# A helical minibinder against gamma-glutamylcyclotransferase

The surface we set out from lay on a gamma-glutamylcyclotransferase from Burkholderiales: a patch of helices and loops, with exposed leucines among polar and charged side chains. A 94-residue minibinder covered it using its fourth and fifth helices.

Target sequence: MLFIYGTLLPGLALHGAMQGARCIGEATVPGRLFDLGPYPALVPGPARVAGLLYAVSEAQLVRLDALEEYDPTNPAGSLYLRQRLPAALAHGRGVCEAFVYVYNRAVDAATPIPHGDYRRHLRERGGA

Starting binder: SEVRRRLRRILRRAGSVEEAIEKLFEEFMSPDSEFYEAFKEAFERYKSLPDEGSEEAHDLFIELVILFVKMFRQQGLFEEARELKLGLFEMYNQ

On the target, L14, A66 and L67 offered nonpolar surface, with G16 and Q19 to one side, P38 and Y39 on a loop, and the charges of R63 and E69 nearby. Every structure and outcome here is a prediction, with no affinity measurement behind it. A script chose the changes, and each candidate was built on the best design so far and compared with it.

## Helix 5 and the target's loops

We began with F89L, in the binder's helix 5, which ranked far lower than the starting design. The phenylalanine had rested against target L14 and L67, and with leucine the complex could not be modelled with confidence. Leucine is also hydrophobic, so the size or flat face of the ring probably mattered. F89 stayed.

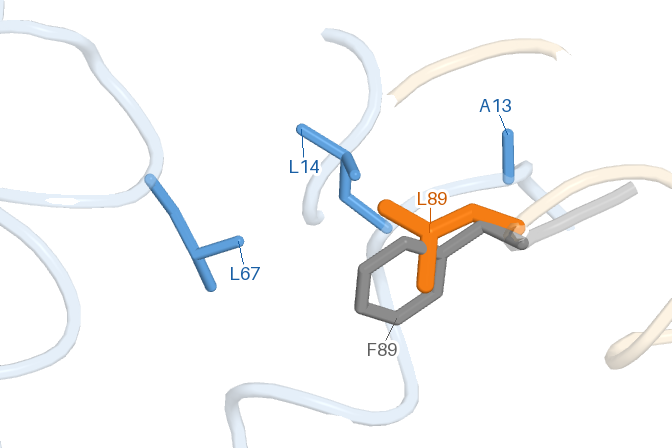
F89L near target A13, L14 and L67, with the old side chain gray, the new one orange and target residues blue, as in all the close-ups. Throughout, dashed lines are the polar contacts of just the one model drawn; the text goes by what most predictions agree on, which may be fewer bonds.

L86F, one turn back along that helix, was predicted to improve binding. Leucine had touched target P38, whereas phenylalanine lay against T7, A13, L14 and Y39. The larger ring seemed to fill the space between these loops better, and this became the best design so far.

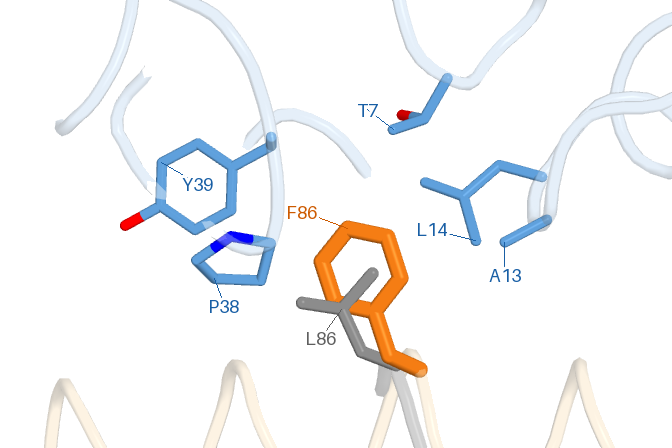
L86F with target T7, A13, L14, P38 and Y39.

## Along helix 4

I66T, in the middle of the binder's helix 4, scored below that design. Isoleucine had spanned target R63, A66 and L67, but threonine no longer reached R63. It is shorter and brings a hydroxyl to a largely nonpolar spot, and either could have counted against it. We kept isoleucine.

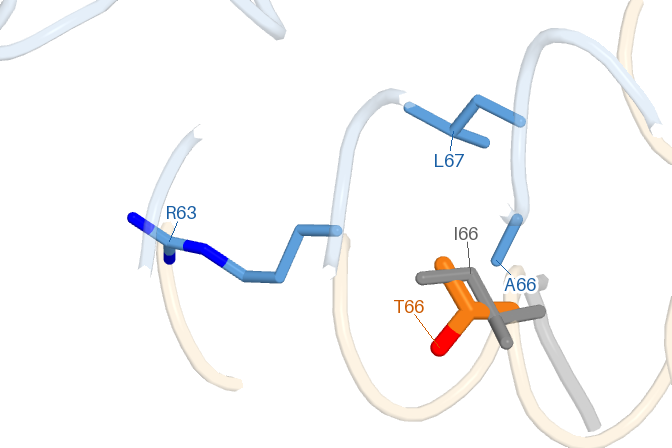
I66T with target R63, A66 and L67.

E55D, near the start of the same helix, left the ranking essentially unchanged. Glutamate had only grazed target Q19, and the shorter aspartate made a hydrogen bond to it. Such a bond at an exposed edge competes with water, which may be why it earned nothing. It was not carried forward.

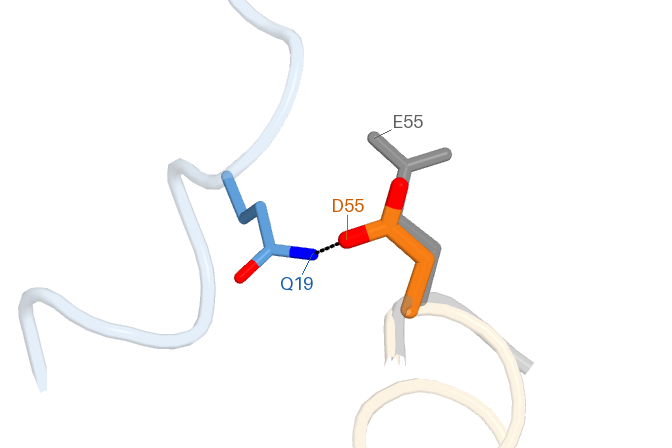
E55D beside target Q19.

The binder change I66S was predicted to destabilize the complex severely. Little serine hardly reached target R63, A66 and L67. Other contacts appeared, from binder I62 to target A17, V65 to L67 and F89 to G16, but did not compensate. Serine's larger penalty compared with threonine suggested that this position needed nonpolar bulk, and I66 remained.

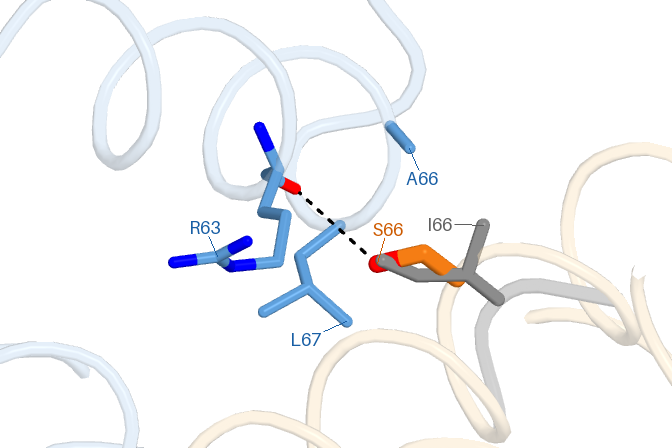
I66S with target R63, A66 and L67.

## Around target E69 and Q19

R73K, late in the binder's helix 4, scored level with the best design so far. Lysine kept the packing and salt bridge with target E69. It lost arginine's hydrogen bond to the backbone of target G77, but also avoided a close approach to the like-charged target R105. Elsewhere, binder R82 traded its hydrogen bond to target Y39 for a salt bridge with E69, while binder H58 and F89 picked up contacts. Gains and losses may have cancelled, and arginine stayed.

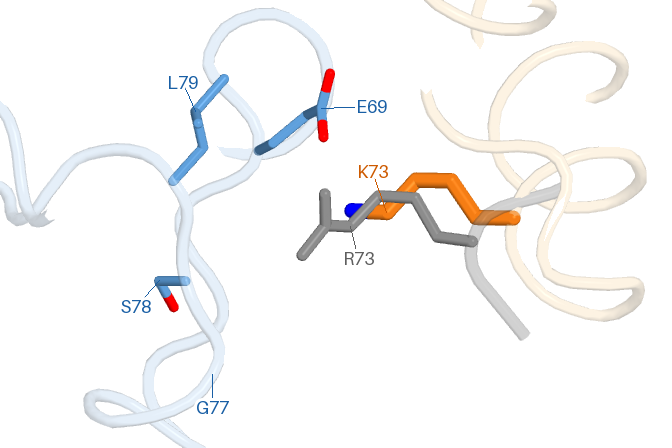
R73K with target E69, G77, S78 and L79.

E55L+R82Y, one change in each of the binder's contacting helices, ranked far lower. Leucine settled against target Q19, to which binder H58 also gained a hydrogen bond. Tyrosine still lay on target Y39 and L79 and made a backbone hydrogen bond with E69, but arginine's bond to Y39 and its packing on E69 were gone. Removing a positive charge near that glutamate was a plausible cost, though the leucine could also have been responsible. Both were dropped.

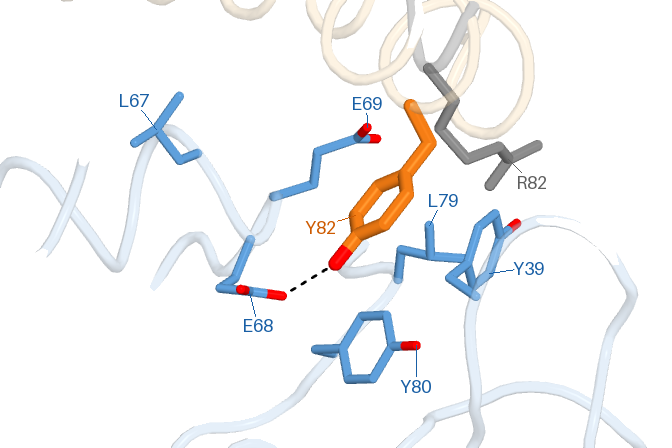
R82Y with target Y39, L67, E68, E69, L79 and Y80.

H58N+I62V, on neighboring turns of the binder's helix 4, was predicted to stabilize the complex. Asparagine gave up histidine's packing on target G16, yet kept the hydrogen bond to its backbone and the contact with Q19. Valine touched target A17, where isoleucine had touched R63. Binder E55 and D59 now both formed hydrogen bonds with Q19, as though the smaller side chains had let the helix nestle closer. Neither change was tested alone, and we carried both forward.

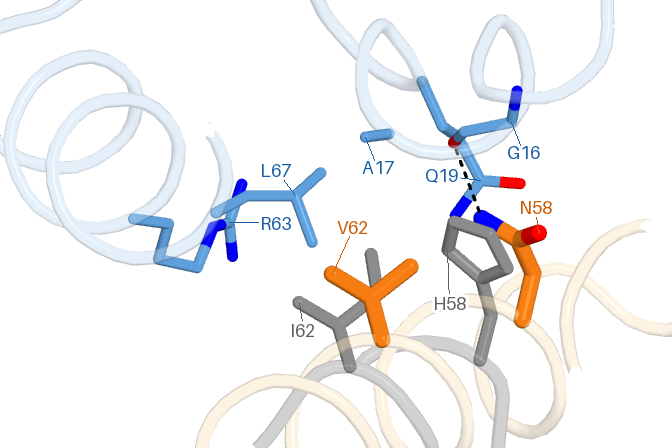
H58N+I62V with target G16, A17, Q19, R63 and L67.

## The outer helices and the face of helix 4

R4L, in the binder's helix 1, made no real difference to the ranking. Neither side chain had a lasting contact with the target. Binder R82 stopped packing on target E69, at no evident cost, and we kept R4.

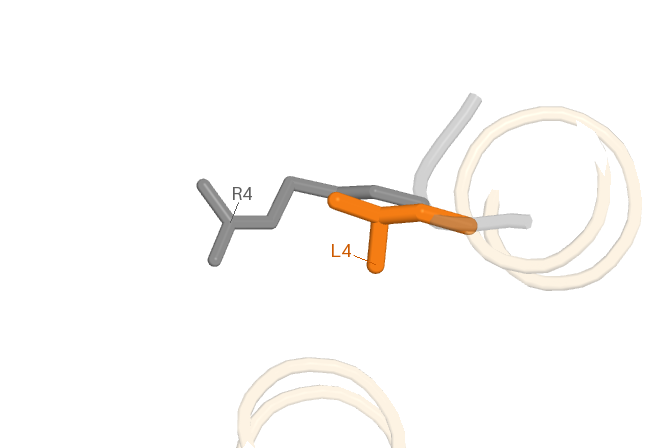
R4L, with no target residue close enough to draw.

E55P+E63T, both in the binder's helix 4, scored above the best design so far. Proline no longer packed on target Q19 but preserved the backbone hydrogen bond with it, and its rigid ring is often well tolerated at the start of a helix. Threonine formed a hydrogen bond with target R63, which the glutamate had never steadily engaged. Binder N58 also gained a bond to Q19, and binder V62 reached target R63. The pair was kept, with no way to divide the credit.

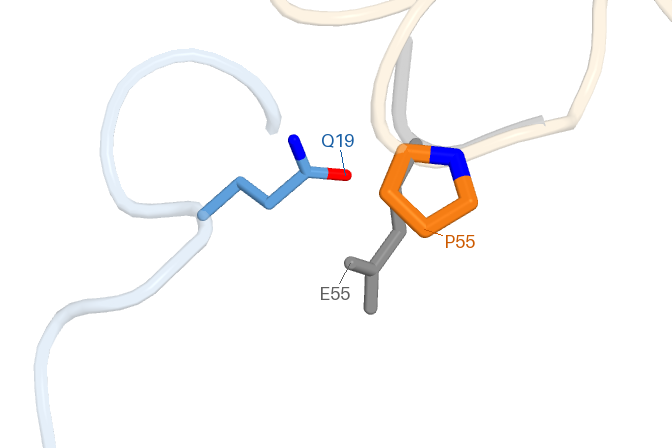
E55P beside target Q19.

I66W+N93L, in the binder's helix 4 and at the end of helix 5, was predicted to impair binding greatly. No reliable arrangement of the complex emerged. Tryptophan may have been too large for isoleucine's place against target R63, A66 and L67, while a leucine side chain could not reproduce asparagine's hydrogen bond to the backbone of target A13. Either might have done the damage, and we kept neither.

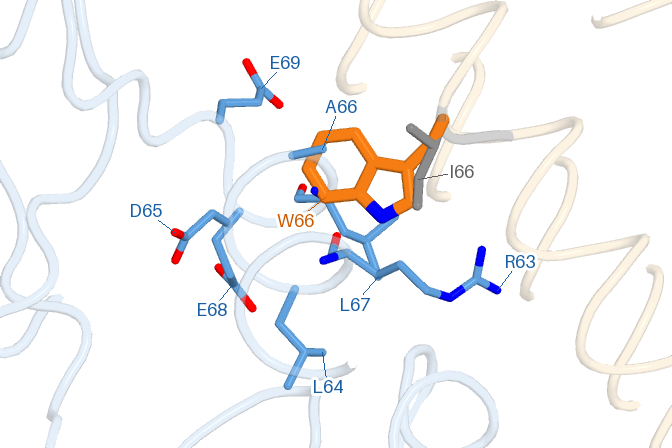
I66W, laid onto the earlier design's pose, with target R63, L64, D65, A66, L67, E68 and E69.

R9A+I66V, in the binder's helices 1 and 4, ranked lower. Position 9 had no steady contact with the target before or after. Valine, like threonine earlier, held target A66 and L67 but fell short of R63. Binder T63 lost its bond to target R63, and binder V69 its packing on target E69, although binder D59 and R82 gained salt bridges to those same residues. Since valine is nonpolar, the result hinted that length itself mattered at position 66, though R9A could have contributed. The pair was set aside.

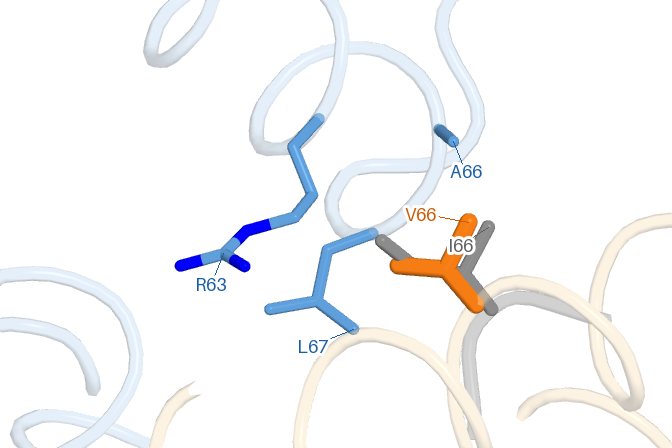
I66V with target R63, A66 and L67.

With Q75R, at the far end of the binder's helix 4, predicted binding stayed about the same. Neither residue engaged the target. Binder N58 lost its bond to target Q19, and binder V62 its contact with target R63, which suggested that those particular contacts were dispensable. Glutamine remained.

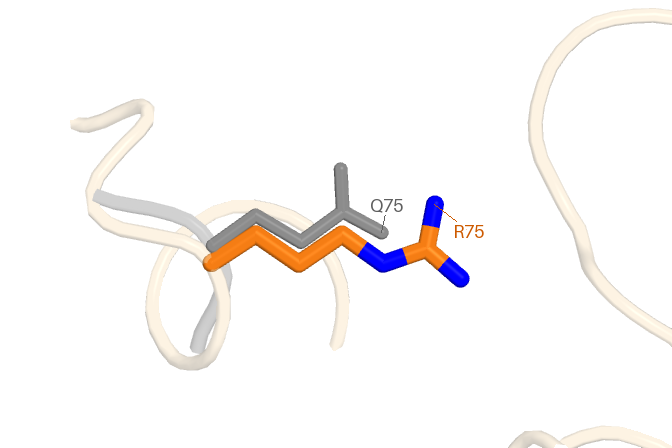
Q75R, with no target residue close enough to draw.

## Across helices 4 and 5

I66Q+R82M scored far below the best design so far. The binder could not be placed confidently, so only the old contacts could guide us. Glutamine put a polar amide where isoleucine had met target R63, A66 and L67. Methionine might have packed against target Y39 and L79, but lacked arginine's charge and its ability to donate a hydrogen bond to Y39. We could not separate these effects, and both changes were discarded.

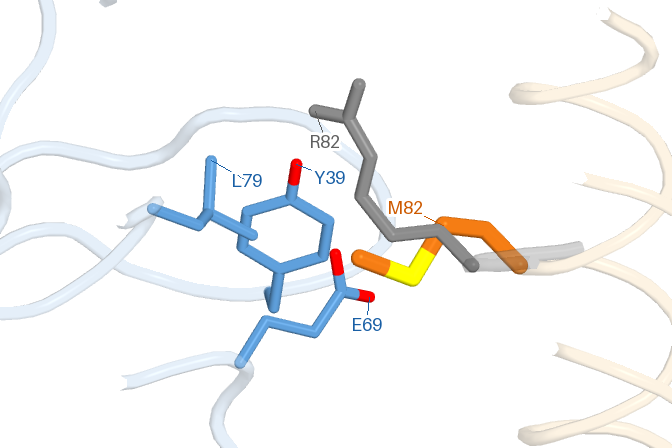
R82M with target Y39, E69 and L79.

## Helices 2 and 3

E18A+L24T, in the binder's helix 2, ranked about even with the best design so far. Both positions lay away from the target and made no stable contact with it, before or after. The original residues stayed.

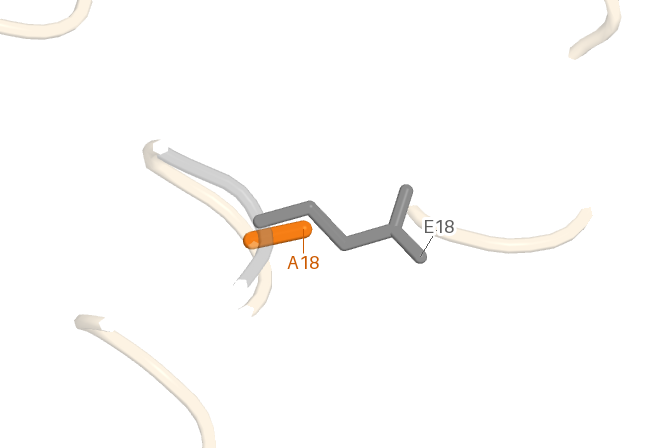
E18A, with no target residue close enough to draw.

E41R, in the binder's helix 3, was likewise predicted to neither improve nor impair binding. This charge reversal lay outside the interface, and although binder N58 again lost its bond to target Q19, the ranking held. We did not carry it forward.

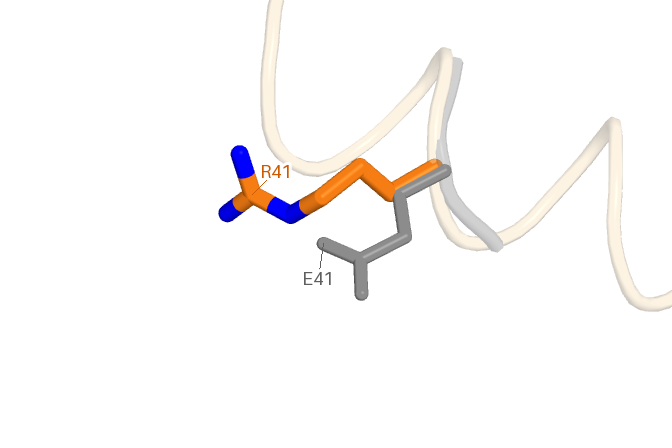
E41R, with no target residue close enough to draw.

## What this surface wants from a binder

The best design overall carried E55P+H58N+I62V+E63T+L86F. It ranked far above the starting design, with a confidently predicted interface.

Final binder: SEVRRRLRRILRRAGSVEEAIEKLFEEFMSPDSEFYEAFKEAFERYKSLPDEGSPEANDLFVTLVILFVKMFRQQGLFEEARELKFGLFEMYNQ

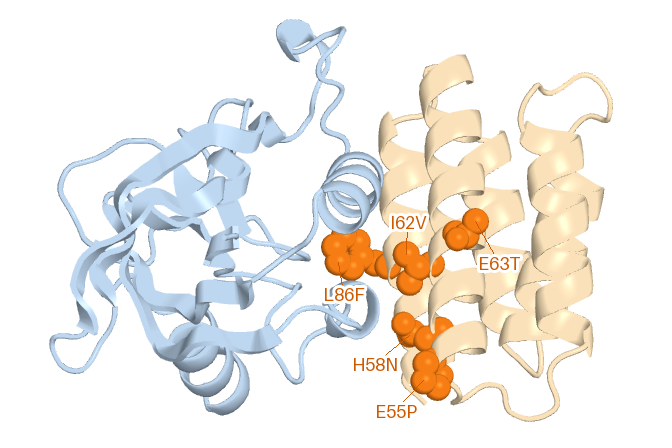
The whole final complex, with the target pale blue, the binder pale orange and the side chains that differ from the start as orange spheres.

The predictions favored a hydrophobic center built from three binder positions. Phenylalanine at 86 fitted among target T7, A13, L14 and Y39, phenylalanine at 89 covered A13, L14 and L67, and isoleucine at 66 spanned R63, A66 and L67. Leucine did less well at either aromatic position. Every candidate that replaced I66 ranked lower, although only threonine and serine were tested alone.

Around that center, the favored design placed positive charge near target E69, through binder R73, R82 and K85. Lysine served about equally at 73, while both candidates that removed R82 fell sharply, each with a second change alongside. Binder K85 and N93 bonded to the target's backbone at L67 and A13, but neither was tested by itself. Toward target G16, A17, Q19 and R63, the predictions preferred compact binder residues, introduced in pairs: N58 with V62, and P55 with T63.

On this computed evidence, the things to avoid were shrinking the hydrophobic anchors, making position 66 polar and, less certainly, enlarging it or removing R82. Changes made only away from the interface brought no predicted gain, and neither did simply adding a hydrogen bond at its edge.